Target, a KOW domain-containing protein from Chloroflexota: MPDLQPGQNVTVNLIGLHIAEVEFGGSTTADGVIEAIDPETREITVRLNLSFSGQRFIIVSPARVSLV

Starting binder, a nanobody: QVQLVESGGGSVQAGGSLRLSCAASGRISSLNAMAWFRQAPGKERENVAVILLFSGLPYYAESVKGRFTISRDNAKNTVYLQMNSLKPEDTAVYYCAAKRPGDGFFFVPENYAYWGQGTQVTVSS

Predicted complex (target, then binder):
């Protein structure tokens, strides 16, 4: 796995996420910047470049994240 | 299991301040974030603030940025919401919520596994 760190530009895989009030228009990915990485859980907080229905921040496992 | 207990709600004049507390107990090591949500009559429950537990990093709804501050104490079992410059539009039941690790938007209520019973905040003009 590449060594991920805050500030990196990434693409987030959205397939299978529950987004009850948000519509992605058929998109399976979203671009953003790594905000924080939990060293214990390895969860990544990503600040998305575009908000979706007012939601800009997403928490995902590293497997959903690809460096740009 | 995790139990969340809110306190600090009440009535205040517009422009006033209140501080809400949320005490967490039980298997709290399984949590990665805690949040405050609110629900006004006739409206859907909405996120107010989130704090990531490993880092203390806070996130806010745009409607409360600059007025509200989410924080936690050094024991890491209690989260606070300091509410300043309160407006009548802030009147709502405020809920503490906690999230286990899992993918998704942290502003979405369905991603939170544990909820308190809520505390009423009433702001009069």
């Amino acid at each position: 796995m590449p060594d991920l760190q805050p500030g990196q530009n990434v693409t987030v895989n959205l397939i299978g996420l529950h987004i009850a009030e948000v519509e992605f228009g058929g998109s399976t990915t979203a671009d953003g910047v790594i905000e924080a990485i939990d060293p214990e859980t390895r969860e990544i907080t990503v600040r998305l470049n575009l908000s979706f229905s007012g939601q800009r921040f997403i928490i995902v496992s590293p497997a959903r994240v690809s460096l740009v | 299991q995790v139990q969340l207990v809110e306190s600090g709600g009440g009535s205040v004049q517009a422009g006033g301040s209140l501080r809400l507390s949320c005490a967490a107990s039980g298997r709290i090591s399984s949590l990665n974030a805690m949040a405050w949500f609110r629900q006004a009559p006739g409206k859907e429950r909405e996120n107010v603030a989130v704090i990531l537990l490993f880092s203390g990093l806070p996130y806010y709804a745009e409607s409360v940025k600059g007025r509200f501050t989410i924080s936690r104490d050094n024991a890491k079992n209690t989260v606070y919401l300091q509410m300043n410059s309160l407006k009548p539009e802030d009147t709502a039941v405020y809920y503490c919520a906690a999230k286990r690790p899992g993918d998704g938007f942290f502003f979405v209520p369905e991603n939170y596994a544990y909820w308190g019973q809520g505390t009423q905040v009433t702001v009069s003009s």

The site comprised target strand residues around Glu35, Glu43 and Phe57–Val60, with neighbouring loops. The binder, numbered sequentially along its chain, met it mainly through CDR2 and CDR3. All structures and binding outcomes were computed, not measured. The best design at each point served as the baseline.

Trial 1 made p.Phe54Tyr/p.Phe106Leu. Binder Phe54 had rested on target Ile37, Asp38 and Pro39, and binder Phe106 on target Phe57 and Ile59. For predicted binding, the pair was highly beneficial, and it became the baseline. Tyr54 added target Ala36 and hydrogen bonds to the Ile37 and Asp38 backbone. Leu106 kept its packing and formed a backbone hydrogen bond with target Phe57. Either swap could have driven the gain.

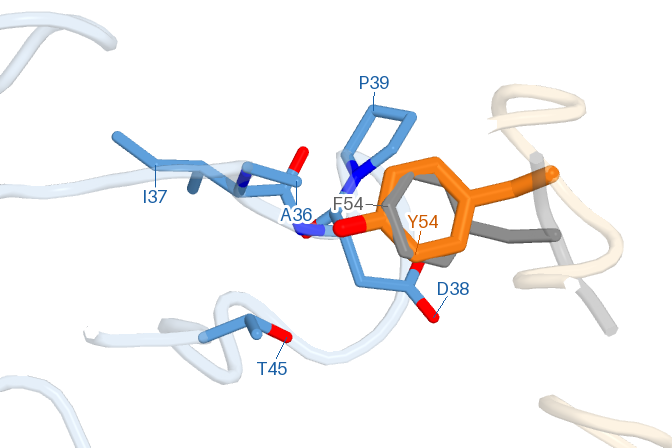
p.Phe54Tyr beside target Ala36–Pro39 and Thr45, with the old side chain gray, the new one orange and target residues blue. Here and below, any dashes link polar atoms that lie close in one sampled model; the description keeps to bonds found in a majority of the models.

Trial 2 made p.Leu57Arg/p.Asp103Thr. Binder Leu57 had grazed target Glu35 and Ala36, while binder Asp103 touched target Leu17, bonded to the Ser61 backbone and salt-bridged Arg64. Next to the baseline, the variant was predicted to bind better, and it was carried forward. Arg57 gained a salt bridge and a hydrogen bond with target Glu35, whereas Thr103 made only light contacts and Tyr54 lost its hydrogen bonds. The new charge pair, or removing an acid near target Glu43, may have outweighed the losses.

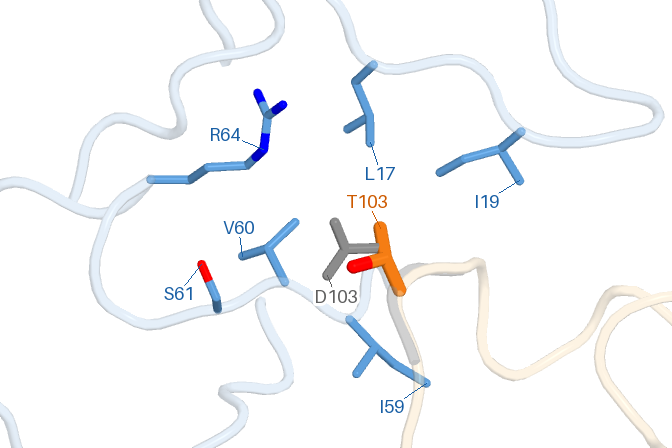
p.Asp103Thr among target Leu17, Ile19, Ile59, Val60, Ser61 and Arg64.

Trial 3 made p.Asn32Tyr/p.Phe105Ile. Binder Asn32 had hydrogen-bonded to target Glu43, and binder Phe105 occupied a largely hydrophobic patch of target Ile19, Val22, Phe24, Leu48, Gln55, Phe57 and Ile58. Under these swaps, predicted binding was far worse. The complex could not be modelled reliably, leaving lost ring packing and a disrupted polar contact both possible.

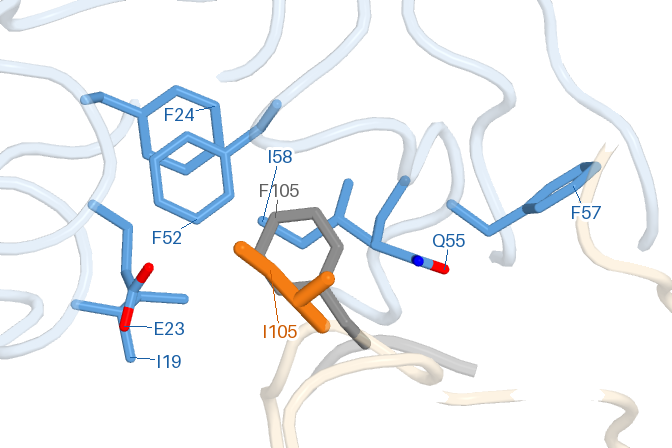
p.Phe105Ile near target Ile19, Phe24, Phe57 and Ile58.

Trial 4 made p.Tyr54Ile alone, replacing the binder ring that lay along target Ala36–Pro39. It amounted to a large downgrade in predicted binding. Ile54 reached only Asp38 and Pro39, and binder Arg57 and Tyr59 lost hydrogen bonds to target Glu35. A short, branched side chain probably covered too little of this stretch to steady CDR2.

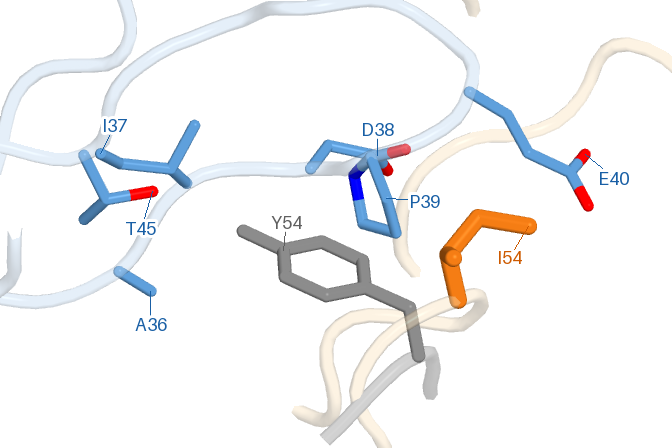
p.Tyr54Ile beside target Ala36–Glu40 and Thr45.

Trial 5 made p.Tyr54Asn/p.Leu106Phe, changing the same ring and the binder leucine that met target Phe57 and Ile59. For modelled binding, the pair was very harmful. Asn54 hydrogen-bonded to target Asp38 but touched nothing else, and Phe106 lacked the backbone bond to target Phe57. The new polar contact apparently could not offset these losses.

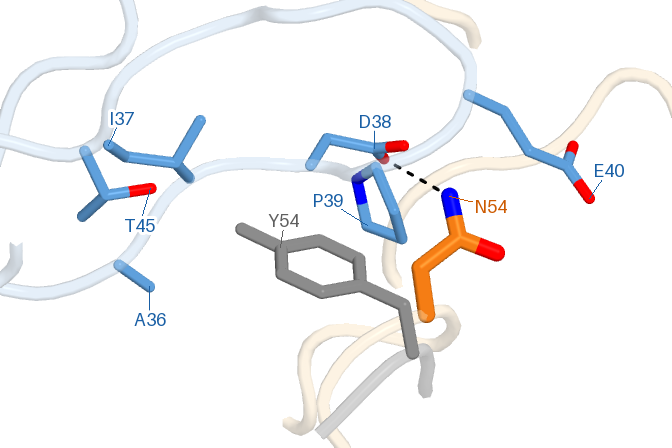
p.Tyr54Asn beside target Ala36–Glu40 and Thr45.

Trial 6 made p.Pro101Arg/p.Gly104Arg. Binder Pro101 had touched target Thr41, and binder Gly104 shared a backbone hydrogen bond with target Ile59. Against the baseline, the variant was predicted to bind far worse. Both contacts survived, and neither arginine formed a salt bridge despite nearby target acids. Unpaired charge or crowding may have been costly, but the contacts did not settle it.

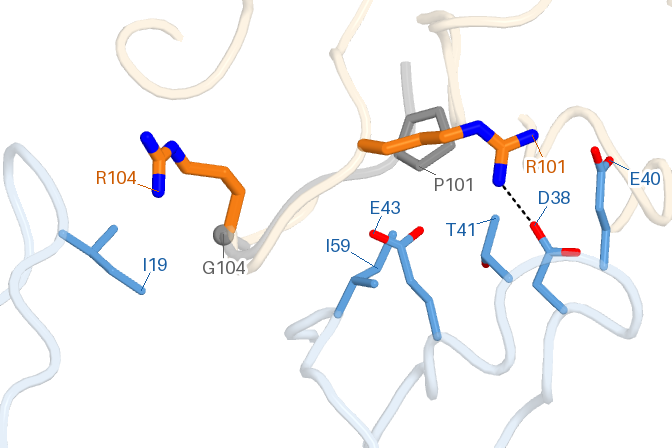
p.Pro101Arg/p.Gly104Arg near target Ile19, Asp38, Thr41, Glu43 and Ile59.

Trial 7 made p.Leu106Pro, at the binder residue that was backbone-bonded to target Phe57 and also touched Ile59. With this swap, computed binding was much weaker. Pro106 still contacted both, but the bond vanished, the binder shifted, and its Phe105 left target Gln55 and Phe57. Proline lacks an amide hydrogen, which probably disrupted pairing with the target strand.

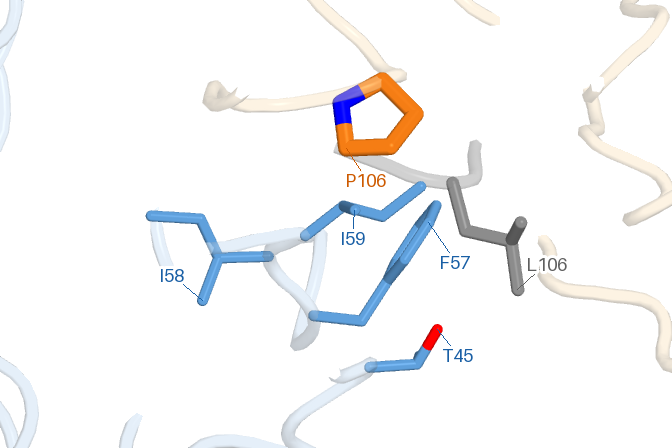
p.Leu106Pro beside target Thr45 and Phe57–Ile59.

Trial 8 made p.Tyr54Leu/p.Phe105Leu, replacing the binder rings on target Ala36–Pro39 and in the hydrophobic patch. The result was a steep predicted downgrade. No dependable binding geometry emerged. Leucine preserved hydrophobicity, so ring size or shape may have mattered at one or both positions.

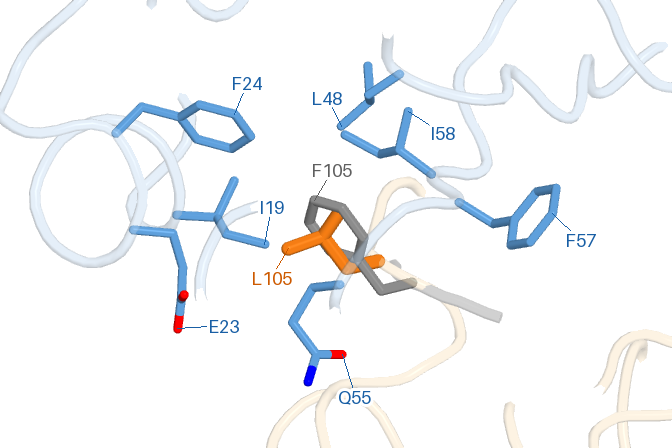
p.Phe105Leu near target Ile19, Phe24, Leu48, Phe57 and Ile58.

Trial 9 made p.Pro101Phe/p.Phe107Pro. Binder Pro101 had contacted target Thr41, while binder Phe107 only brushed target Gln55 and Phe57. For binding, the pair was predicted to be severely harmful. The binder's placement was uncertain, so no contacts explained the loss, though moving a proline could have reshaped CDR3.

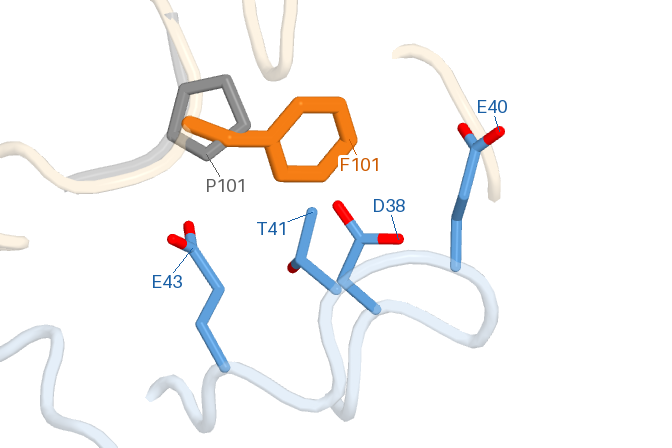
p.Pro101Phe, laid onto the earlier design's pose, near target Asp38, Glu40, Thr41 and Glu43.

Trial 10 made p.Lys99Arg/p.Phe105Tyr. Binder Lys99 had salt-bridged target Glu43, and binder Phe105 sat in the hydrophobic patch. Relative to the baseline, the variant bound far worse in the model. Both new residues kept those contacts, although binder Arg57 lost its hydrogen bond to the target Glu35 backbone. A hydroxyl in nonpolar surroundings was a plausible but unproven cause.

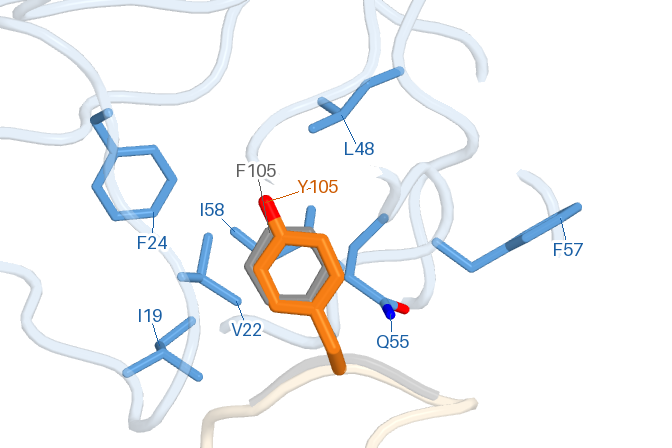
p.Phe105Tyr among target Ile19, Val22, Phe24, Leu48, Gln55, Phe57 and Ile58.

Trial 11 made p.Tyr54His/p.Gly104Pro, at the binder residues lying along target Ala36–Pro39 and backbone-bonded to target Ile59. Under this pair, predicted binding fell sharply. His54 left Ala36 and Ile37 and reached Glu40. Pro104 kept its bond, but binder Leu106 lost target Phe57 and binder Phe105 lost target Leu48. Both loops may have been less well seated.

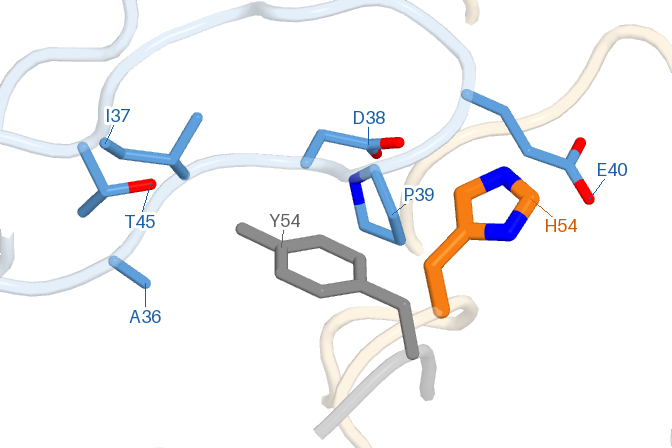
p.Tyr54His beside target Ala36–Glu40 and Thr45.

Trial 12 made p.Leu52Gln, where the binder leucine had only skimmed target Ala36. The swap was neutral for predicted binding, and the baseline stood. Gln52 hydrogen-bonded to target Thr45, while binder Tyr59 lost its bond to target Glu35, so the changes may have cancelled.

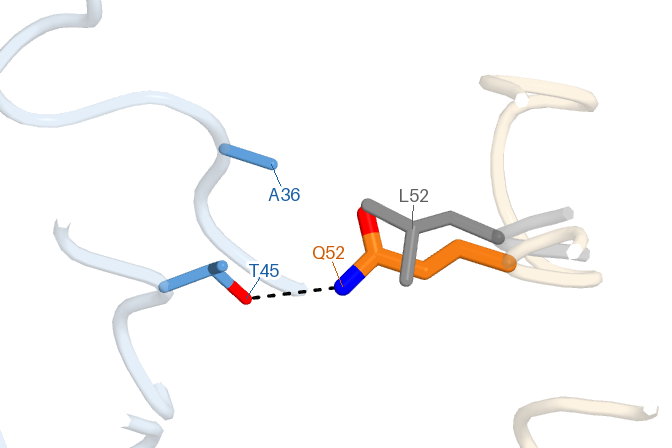
p.Leu52Gln near target Ala36 and Thr45.

Trial 13 made p.Leu52Val/p.Phe107Trp, at binder residues in slight contact with target Ala36 and with target Gln55 and Phe57, respectively. For predicted binding, the pair was inconsequential, and it was not kept. Val52 met target Ile59, and Trp107 met target Val22, Phe52, Gln55 and Arg56. However, the binder shifted and lost packing against target Pro39 and Thr41, apparently trading old contacts for new.

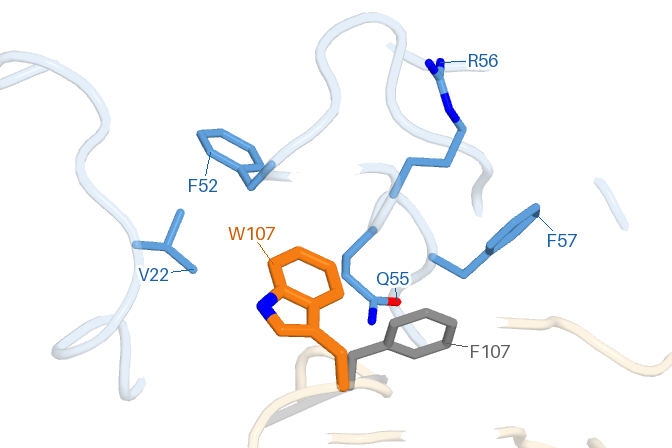
p.Phe107Trp, with the old binder laid onto the new pose, near target Val22, Phe52 and Gln55–Phe57.

Trial 14 made p.Tyr59Arg/p.Leu106Ile. Binder Tyr59 had hydrogen-bonded to target Glu35 and lain against it and Phe57, while binder Leu106 met target Phe57 and Ile59. Next to the baseline, the variant was expected to bind far worse. Arg59 salt-bridged Glu35 and still touched Phe57, and Ile106 kept the leucine's contacts. These small differences did not explain the drop.

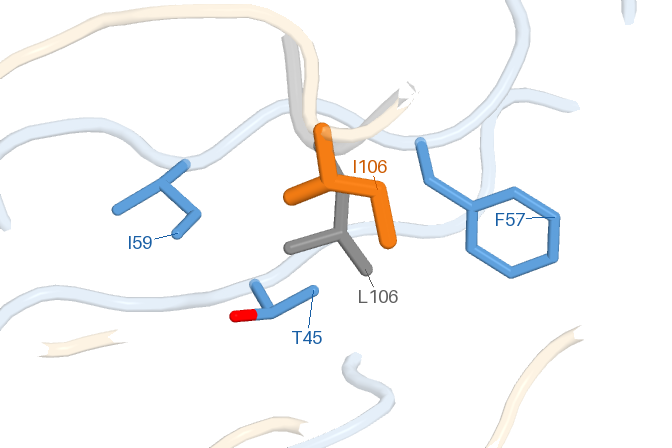
p.Leu106Ile beside target Thr45, Phe57 and Ile59.

Trial 15 made p.Tyr54Val/p.Phe105Tyr, again at the binder rings on target Ala36–Pro39 and in the hydrophobic patch. With these swaps, modelled binding was much poorer. The complex was too uncertain to interpret, although the loss was consistent with the earlier Ile54 and Tyr105 variants.

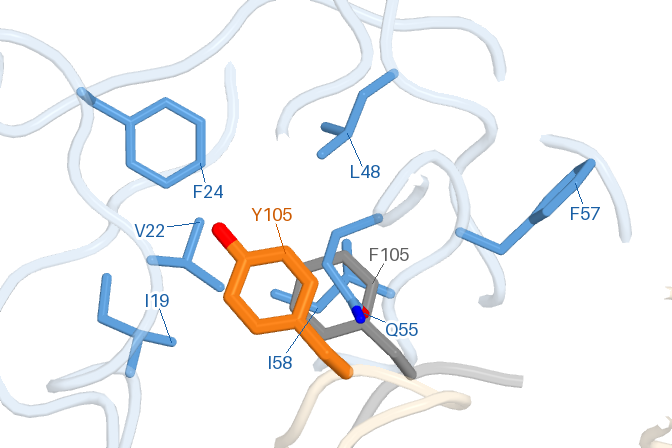
p.Phe105Tyr near target Ile19, Val22, Phe24, Leu48, Phe57 and Ile58.

Trial 16 made p.Tyr54Phe/p.Leu106Ser, changing the binder's contacts with target Ala36–Pro39 and with target Phe57 and Ile59. This was a major downgrade in predicted binding. No trustworthy arrangement was obtained. Losing the hydroxyl at binder position 54, the hydrophobic bulk at 106, or both could have been responsible.

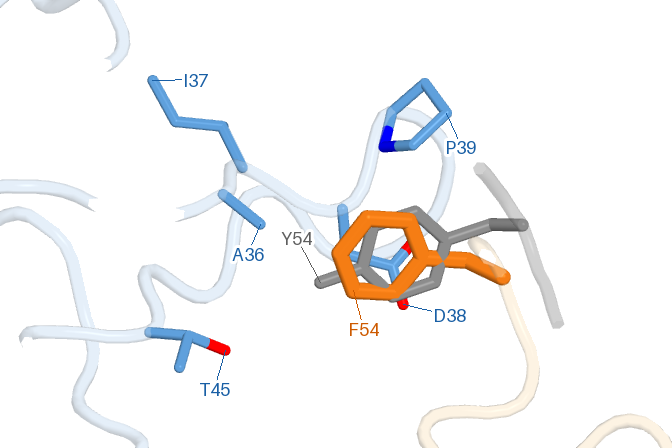
p.Tyr54Phe beside target Ala36–Pro39 and Thr45.

Trial 17 made p.Pro101Leu alone, at the binder proline touching target Thr41. For binding to the target, it was predicted to be beneficial, and it entered the baseline. Leu101 kept Thr41 and also reached Glu43. Binder Asn32, Leu52 and Thr103 gained packing with target Ile59, Thr45 and Val60, respectively. Longer reach or a freer backbone probably let the interface settle more closely.

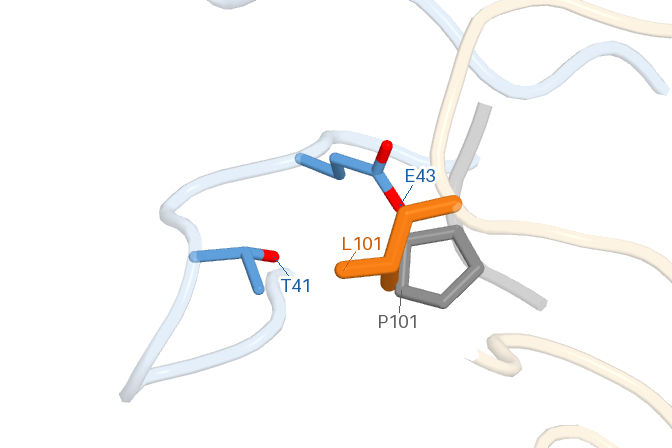
p.Pro101Leu beside target Thr41 and Glu43.

Trial 18 made p.Phe107Val/p.Glu110Trp. Binder Phe107 had grazed target Gln55, and binder Glu110 lay against the like-charged target Glu21. Compared with the baseline, the variant was predicted to bind far worse. Val107 still grazed Gln55, and Trp110 contacted target Ala20 and Glu21. Binder Tyr59 lost its bond to target Glu35, and binder Thr103 left target Val60. Any relief of repulsion was apparently outweighed, for reasons the contacts left unclear.

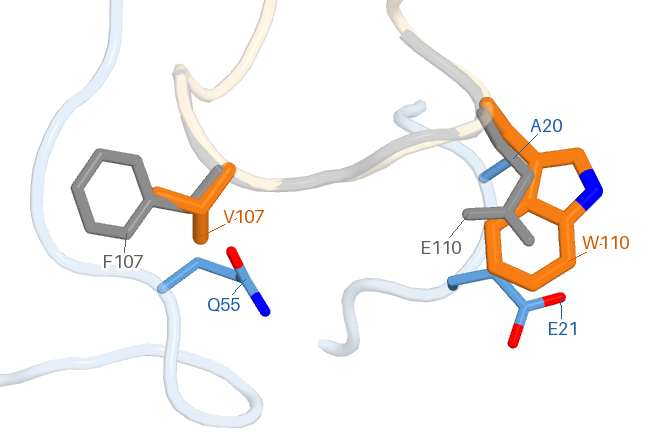
p.Phe107Val/p.Glu110Trp near target Ala20, Glu21 and Gln55.

The best design was that of trial 17, carrying p.Phe54Tyr/p.Leu57Arg/p.Pro101Leu/p.Asp103Thr/p.Phe106Leu. It had a confidently modelled interface and was predicted to bind far better than the starting nanobody.

Final sequence: QVQLVESGGGSVQAGGSLRLSCAASGRISSLNAMAWFRQAPGKERENVAVILLYSGRPYYAESVKGRFTISRDNAKNTVYLQMNSLKPEDTAVYYCAAKRLGTGFLFVPENYAYWGQGTQVTVSS

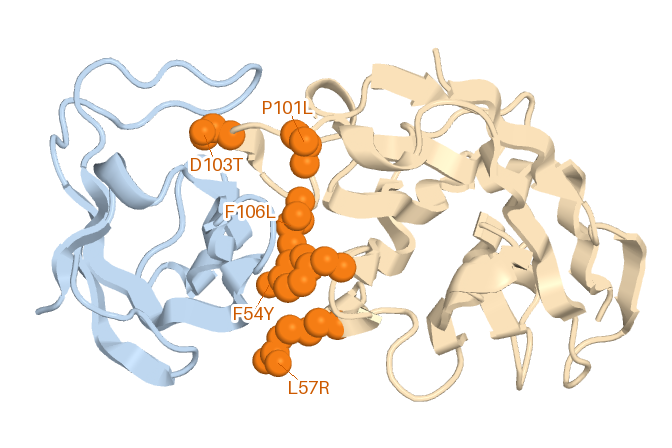
The final complex, with the target pale blue, the binder pale orange and side chains differing from the start as orange spheres.

Overall, the predictions favored a CDR3 that paired with the target strand, binder Gly104 bonding to Ile59 and binder Leu106 to Phe57, with binder Phe105 in the hydrophobic patch between them. In CDR2 they favored Tyr54 along target Ala36–Pro39, where its backbone-directed hydrogen bonds were present again in the final model, and Arg57 and Tyr59 as partners for target Glu35. They also favored binder Leu101 against target Thr41 and Glu43, and Thr103 against target Leu17 and Val60, with binder Asn32 retained as a polar partner for Glu43. Binder position 52 was comparatively tolerant.

The clearest swaps to avoid were isoleucine at binder position 54 and proline at 106, each sharply lowering predicted binding on its own. Every variant replacing binder Gly104 or Phe105 also fared far worse, though always alongside a second swap. Extra positive charge or extra contacts did not by themselves secure a predicted gain.